Nanobody changes against YuzD

The target is the disulfide oxidoreductase YuzD from Bacillales: MGVKVTVYGSDVRCASCVNAPGSKETYEWIQAAIARKYGEKAAISYSYFDINRDDQPDADDTLLEQLQSDELFYPLVLVEEEIVGEGSPRLKPIYKALESHGIAEPSST

The starting binder is a nanobody, numbered sequentially along its chain: QVQLVESGGGLVQAGGSLRLSCAASGSTFSLFAMGWYRQAPGKQRELVAVIYSGHPPEYADSVEGRSTISSDNAKNTVYLQLSSLKPEDTAVYYCNAVVLVAGSVIRFTDYWGQGTQVTVSS

Folding the sequences together gives this model.
């Protein structure tokens, strides 16, 4: 059981996001950056939901609706139930949320 | 194998600016990140700025608002513009390149430059 990191995304790139990374690319980037900072053994779990699929029982239906209606912007990133980024997520808010849930950097140099 | 060459360091008056450059050569196809670290005498090496391919850069709090990291992909070169320099910014600045290990999504190899001295006089 670990701290959950969830990304909601779409394969459809937004028209104003020329040269921006896709949602899956962002999801992979977040996983790699977290692994680099906290190590491979950190108690963190990952989930990805596609906003265009309707067969995802673990997805939050309210968030899906908000993303589909442009009230929120994908890629949407959560740590546990807290939204920590949308559209163009930044790593610092993600790191702060992980640390508030007890994730720590390895102590050695 | 990635080789890194830093340039642009030197002596500058407080309040001044410098632009550091880092040219990368070798096997740069799998670059995850490039960035700058610094180490003052008697202190631990600390992150200054990092740029990821295709993602927003990240900055240490101590330089946010006074620094800009950028890249020129045609030259495989990363730049760090430092402004409003303070004596506390005096350090050796090291370029870092982070490469994904082949067949991995979470394992990395780090490459380091030899460092360039920045000295800020009052």
């Amino acid at each position: 059981m670990g701290v959950k990191v969830t990304v909601y995304g779409s394969d459809v790139r937004c028209a104003s996001c020329v040269n921006a990374p896709g949602s899956k690319e962002t999801y992979e980037w977040i996983q790699a950056a977290i692994a680099r900072k906290y190590g491979e053994k950190a108690a963190i779990s990952y989930s990805y939901f596609d906003i265009n699929r309707d067969d995802q029982p673990d997805a939050d239906d309210t968030l899906l609706e908000q993303l589909q209606s442009d009230e929120l912007f994908y890629p949407l990133v959560l740590v546990e139930e807290e939204i920590v980024g949308e559209g163009s997520p930044r790593l610092k808010p993600i790191y702060k949320a992980l640390e508030s849930h007890g994730i720590a950097e390895p102590s050695s140099t | 194998q990635v080789q890194l060459v830093e340039s642009g360091g030197g002596l500058v008056q407080a309040g001044g600016s410098l632009r550091l450059s880092c040219a990368a050569s070798g096997s740069t196809f799998s670059l995850f990140a490039m960035g700058w670290y610094r180490q003052a005498p008697g202190k631990q090496r600390e992150l200054v700025a990092v740029i990821y391919s295709g993602h927003p850069p990240e900055y240490a709090d101590s330089v946010e608002g006074r620094s800009t990291i950028s890249s020129d992909n045609a030259k495989n070169t990363v730049y760090l513009q430092l402004s409003s320099l303070k004596p506390e910014d005096t350090a050796v600045y090291y370029c870092n390149a982070v490469v994904l290990v082949a067949g991995s999504v979470i394992r990395f190899t780090d490459y380091w430059g030899q460092g360039t001295q920045v000295t800020v006089s009052s």

Every structure and effect reported here is computed, and none is measured.

Trial 1. What phenylalanine in place of CDR2 His55 is predicted to do to binding is strengthen it. Histidine rests against target Pro21 and Trp29. Phenylalanine keeps both and also reaches target Glu25 and Thr26, so the larger, less polar ring probably covers this patch better. The variant replaces the starting design as the reference.

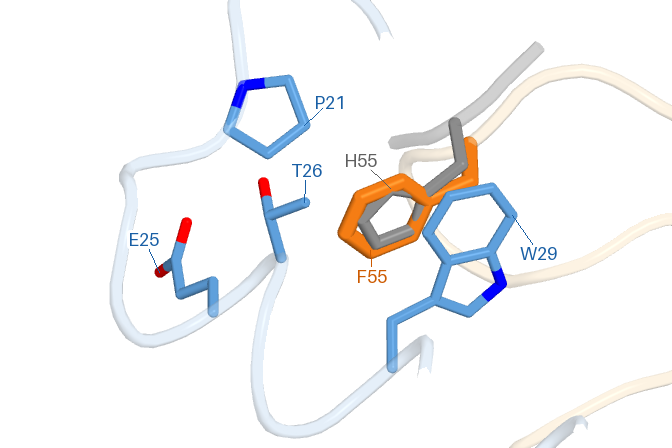
Phenylalanine (orange) in place of His55 (gray), with target Pro21, Glu25, Thr26 and Trp29 (blue). In every panel, a dashed line is a polar contact in that particular model; the text counts only contacts that most of the models share.

Trial 2. With tyrosine in place of CDR2 Glu58 and glycine in place of CDR3 Val105, affinity is estimated to be higher than the reference's. Position 58 trades a backbone hydrogen bond and packing at target Leu91 for contact with target Lys92 and Tyr95, whose carbon-rich side chains plausibly suit a ring. Position 105 leaves target Gln31, while neighboring Ile106 gains contact with target Gln31 and Ala32. Neither change can be credited alone, and both carry forward.

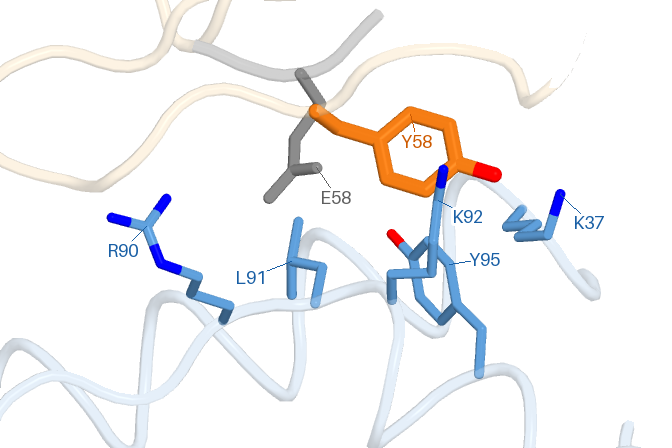
Tyrosine in place of Glu58, with target Arg90, Leu91, Lys92 and Tyr95.

Trial 3. Were the binder to take on arginine in place of Pro56 and phenylalanine in place of Tyr58, both in CDR2, the expected result would be a loss of binding. Proline lies against target Trp29 and Arg90. Arginine hydrogen-bonds to target Ser88 but leaves Trp29 and brings a like charge near Arg90, a possible cost. Phe58 keeps the tyrosine's partners and adds target Leu91. The reference stays.

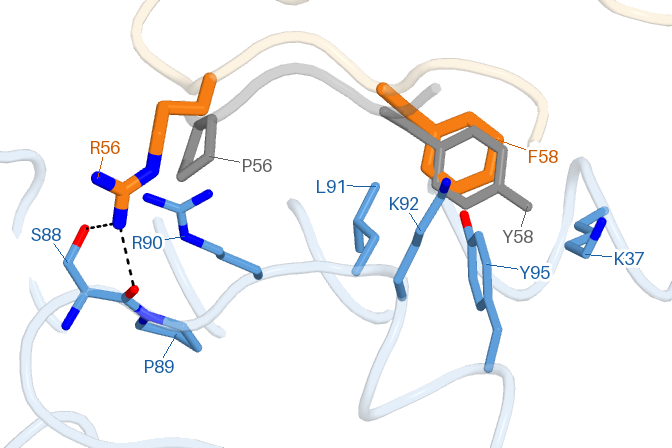
Arginine in place of Pro56 and phenylalanine in place of Tyr58, with target Ser88, Arg90, Leu91, Lys92 and Tyr95.

Trial 4. Predicted affinity class for leucine in place of CDR3 Ile106: essentially unaltered. Isoleucine touches target Gln31, Ala32 and Ala35, whereas leucine touches Ala35 and Glu40. Both keep a backbone hydrogen bond to Glu40. Either aliphatic shape seems acceptable here, and Ile106 remains.

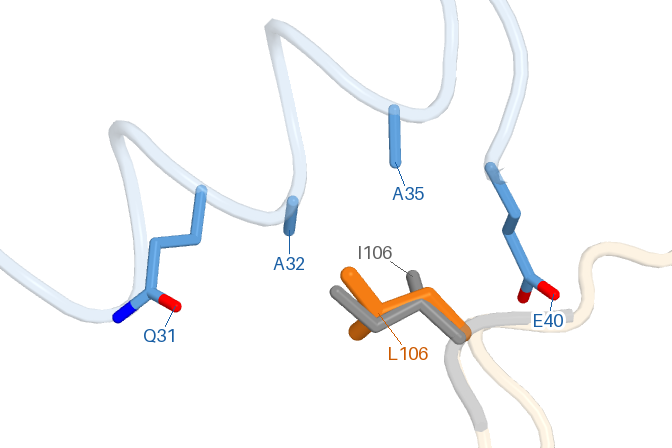
Leucine in place of Ile106, with target Gln31, Ala32, Ala35 and Glu40.

Trial 5. Against the reference, arginine in place of both CDR1 Phe32 and CDR3 Phe108 is predicted to make a far poorer binder. No reliable bound structure emerges. In the reference, Phe32 covers target Trp29 and Ala32, and Phe108 covers target Ala35 and Arg36. Charged side chains probably suit these largely nonpolar contacts badly, though the two effects cannot be separated. Both changes are dropped.

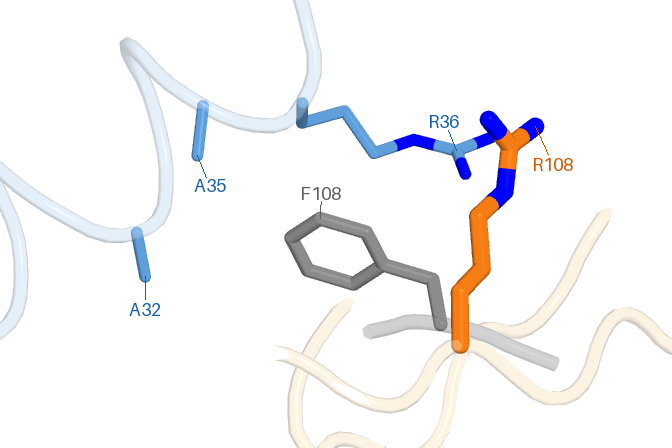
Arginine in place of Phe108, laid onto the reference pose, with target Ala32, Ala35 and Arg36.

Trial 6. Tryptophan in place of Phe32, with arginine in place of CDR3 Asp110, is predicted to weaken binding greatly. The binder's placement is again uncertain. Tryptophan may be too bulky against target Trp29 and Ala32, and Arg110 puts a positive charge where aspartate forms a salt bridge with target Arg36. Either could be responsible, and neither is kept.

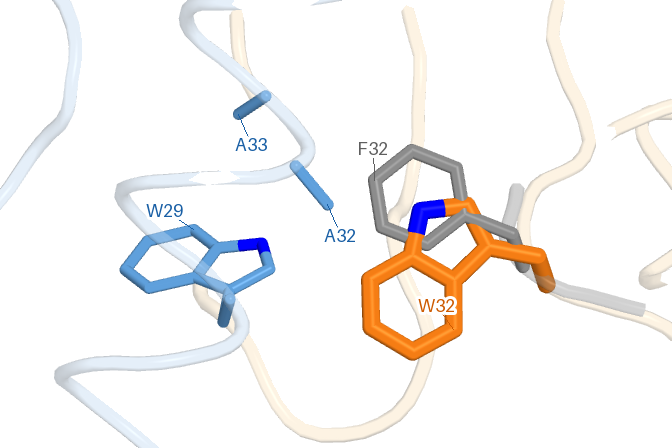
Tryptophan in place of Phe32, laid onto the reference pose, with target Trp29, Ala32 and Ala33.

Trial 7. The variant with histidine in place of Phe55 and glutamate in place of Tyr58 has an estimated affinity far below the reference's. These reversions give up target Glu25 and Thr26 at position 55, and target Lys92 and Tyr95 at position 58. Glu58 bridges to target Arg90 and returns to Leu91, apparently without compensating. Gly105 is still present, so it seems unable to sustain the gains alone. Both rings stay.

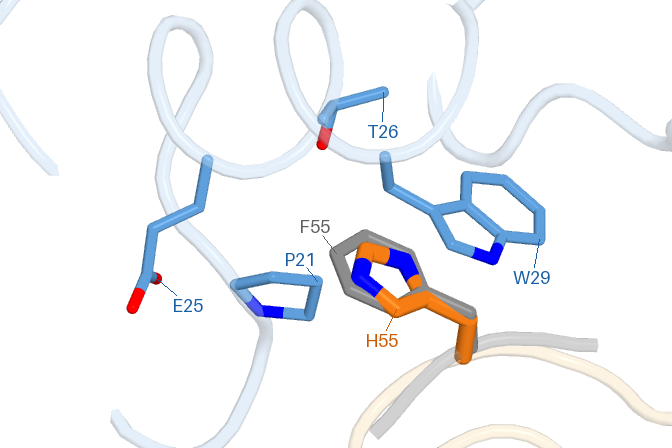
Histidine in place of Phe55, with target Pro21, Glu25, Thr26 and Trp29.

Trial 8. Were the binder to take on glutamate in place of Phe32, the modelled result would be a large loss of binding. This single change leaves no trustworthy complex. A carboxylate is costly to bury and probably cannot replace the ring against target Trp29 and Ala32. Phe32 stays.

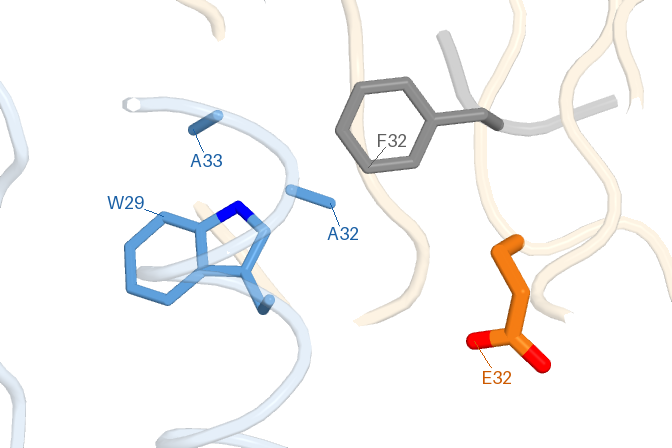
Glutamate in place of Phe32, with target Trp29, Ala32 and Ala33.

Trial 9. Predicted affinity class for lysine in place of CDR2 Tyr52 with tyrosine in place of Gly105: severely compromised. Tyr52 spans target Trp29 and Leu91, but lysine keeps only Trp29. Tyr105 merely grazes target Ala32, much as glycine grazes Glu40, and Ile106 loses its contact with Ala32 and its bond to Glu40. Thinner packing in either loop could explain the drop. The reference stands.

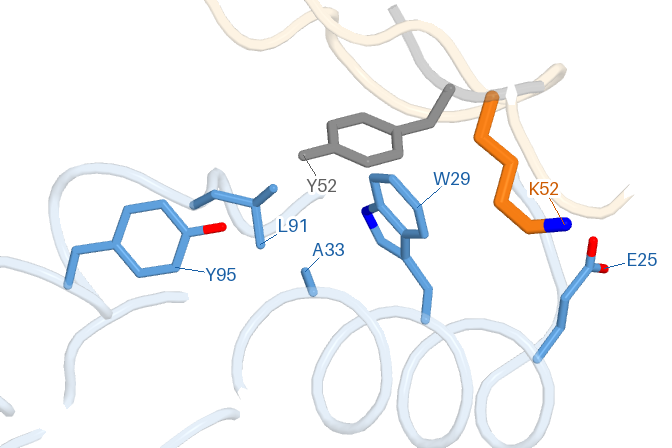
Lysine in place of Tyr52, with target Trp29, Leu91 and Tyr95.

Trial 10. Against the reference, leucine in place of Phe55 with tyrosine in place of CDR3 Arg107 is expected to leave a much poorer binder. Leucine retains target Trp29 but moves from Pro21, Glu25 and Thr26 toward Ile30 and Leu91. Arg107 only brushes target Glu40, and Tyr107 finds no lasting partner. The contacts point toward position 55, though its effect is not isolated. Both changes are discarded.

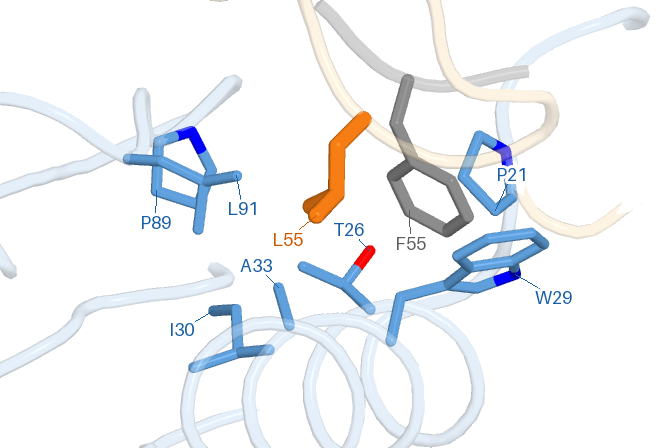
Leucine in place of Phe55, with target Pro21, Thr26, Trp29, Ile30 and Leu91.

Trial 11. What phenylalanine in place of Tyr58 is predicted to do to binding is leave it about as is. Both rings lie against target Lys92 and Tyr95, so the hydroxyl appears dispensable. This also points to Arg56 as the likely cause of the loss in trial 3. Tyr58 is retained.

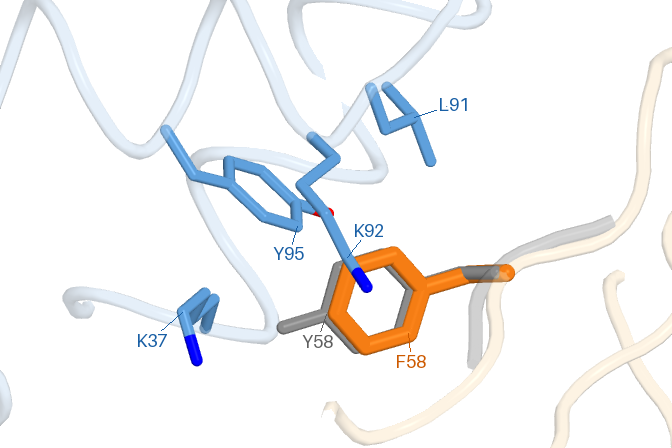
Phenylalanine in place of Tyr58, with target Leu91, Lys92 and Tyr95.

Trial 12. With serine in place of CDR1 Ala33 and arginine in place of CDR2 Gly54, estimated affinity is higher than the reference's. Position 33 has no stable target contact either way. Glycine hardly reaches target Pro21, whereas arginine packs against it, forms a salt bridge with target Glu25 and hydrogen-bonds to the backbone of target Asn19 and Ala20. It also nears the like charge of target Arg13. The credit cannot be divided, and both changes enter the reference.

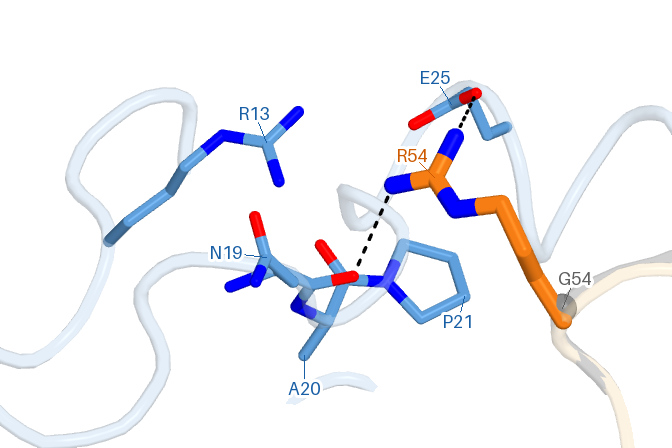
Arginine in place of Gly54, with target Arg13, Asn19, Ala20, Pro21 and Glu25.

Trial 13. Were the binder to take on arginine in place of Tyr58 and phenylalanine in place of CDR2 Tyr59, a large loss of binding would be expected. Arg58 still touches target Lys92 and Tyr95 but sits near target Lys37, while Phe59 preserves the backbone hydrogen bond to Lys92. Framework Tyr37 loses its bond to target Arg36. Repulsion and the missing ring at 58 are plausible causes, though unproven. Neither change carries forward.

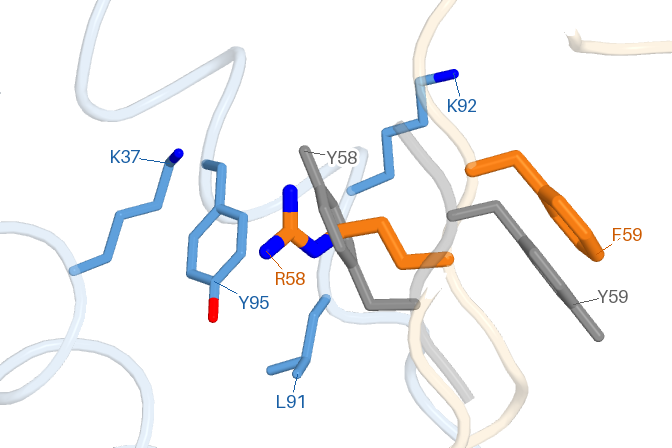
Arginine in place of Tyr58 and phenylalanine in place of Tyr59, with target Lys37, Lys92 and Tyr95.

Trial 14. Predicted affinity class for arginine in place of Tyr52: severely compromised. Like lysine, arginine keeps target Trp29 and loses Leu91, and binder Phe32 also loses target Ala33. Here the change stands alone, suggesting that a flexible, charged chain cannot substitute for a ring between these hydrophobic residues. Tyr52 stays.

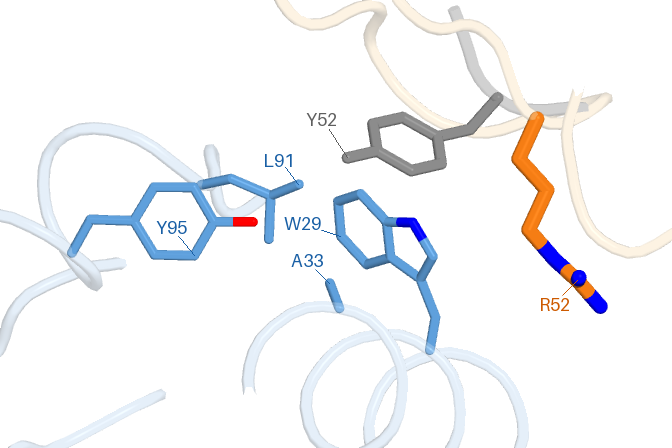
Arginine in place of Tyr52, with target Trp29, Ala33 and Leu91.

Trial 15. Against the reference, asparagine in place of Arg54 is predicted to leave binding roughly unchanged. Asparagine keeps only the contact with target Pro21, shedding the salt bridge, the hydrogen bonds and the nearby like charge. The polar contacts therefore seem to add little on balance. The gain in trial 12 may instead come from covering Pro21 or indirectly from binder Ser33. Arg54 is kept.

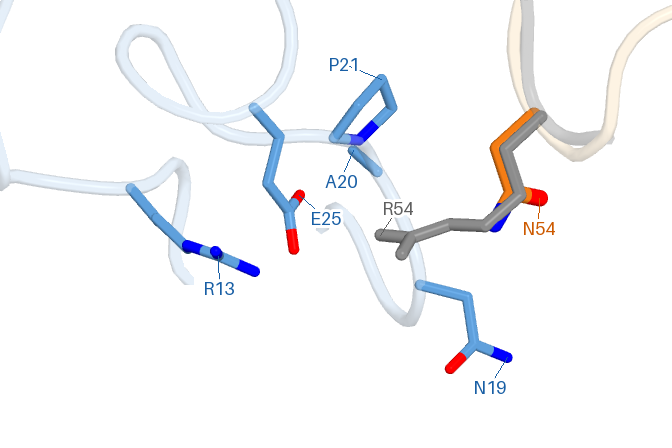
Asparagine in place of Arg54, with target Arg13, Asn19, Ala20, Pro21 and Glu25.

Trial 16. Tyrosine in place of Phe108 is predicted to weaken binding sharply. The ring still meets target Ala35 and Arg36, but both it and binder Ile106 lose target Ala32. The hydroxyl may be hard to accommodate against this helix, although the modest contact changes do not fully explain so large a drop. Phe108 stays.

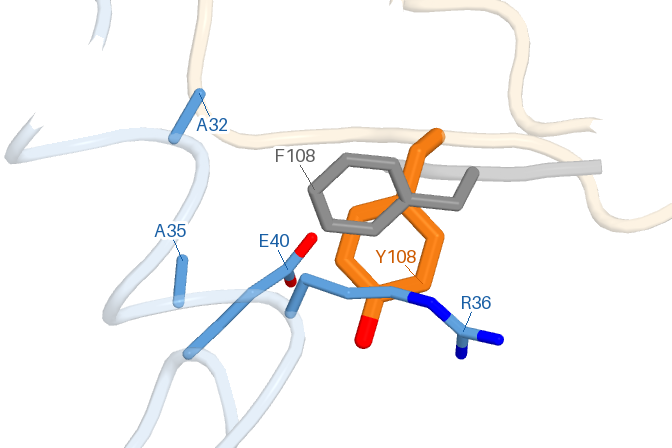
Tyrosine in place of Phe108, with target Ala32, Ala35 and Arg36.

Trial 17. With asparagine in place of Tyr52 and phenylalanine in place of Ile106, affinity is estimated to be far lower than the reference's. Asn52 loses both target Trp29 and Leu91, and Arg54 loses its bonds to the target backbone. Phe106 keeps the isoleucine's contacts with target Gln31, Ala32 and Ala35. Given trial 14, removing the ring at 52 is the likelier cause. Neither change is adopted.

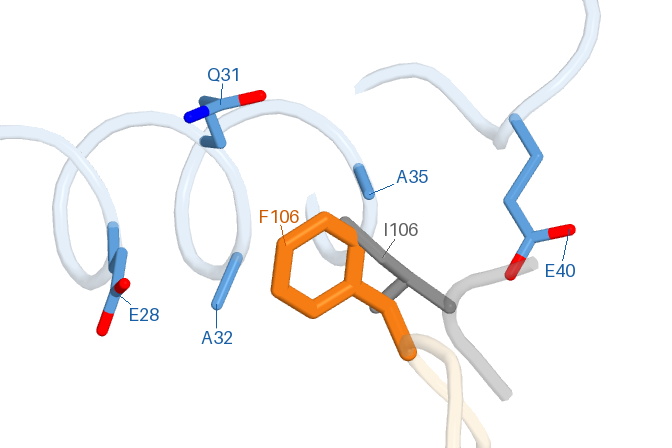
Phenylalanine in place of Ile106, with target Gln31, Ala32 and Ala35.

The best design is the reference from trial 12, carrying Ser33, Arg54, Phe55, Tyr58 and Gly105. It is predicted to bind far better than the starting design, with a confidently modelled interface.

Its sequence is: QVQLVESGGGLVQAGGSLRLSCAASGSTFSLFSMGWYRQAPGKQRELVAVIYSRFPPYYADSVEGRSTISSDNAKNTVYLQLSSLKPEDTAVYYCNAVVLVAGSGIRFTDYWGQGTQVTVSS

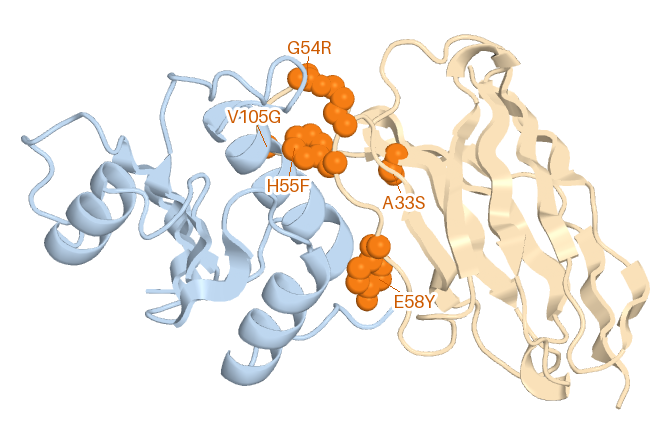
The final complex, with the target in pale blue, the binder in pale orange and the side chains that differ from the start as orange spheres.

The predictions favor a binder that covers the target's helical face with aromatic rings. Binder Phe32, Tyr52 and Phe55 surround target Trp29, extending to Ala32 and Ala33, to Leu91 and to Pro21, respectively. Position 58 takes tyrosine or phenylalanine against target Lys92 and Tyr95, while position 108 prefers phenylalanine over tyrosine against target Ala32, Ala35 and Arg36. Proline suits position 56, isoleucine or leucine suits 106, and arginine or asparagine suits 54.

The modelled interface also pairs binder Asp61 and Glu64 with target Lys92, and binder Asp110 with target Arg36, though none of these salt bridges is tested alone. The predictions disfavor trading the interface rings for charged or small polar side chains, and every variant that adds positive charge near target Arg36, Lys37 or Arg90 fares worse, albeit alongside a second change.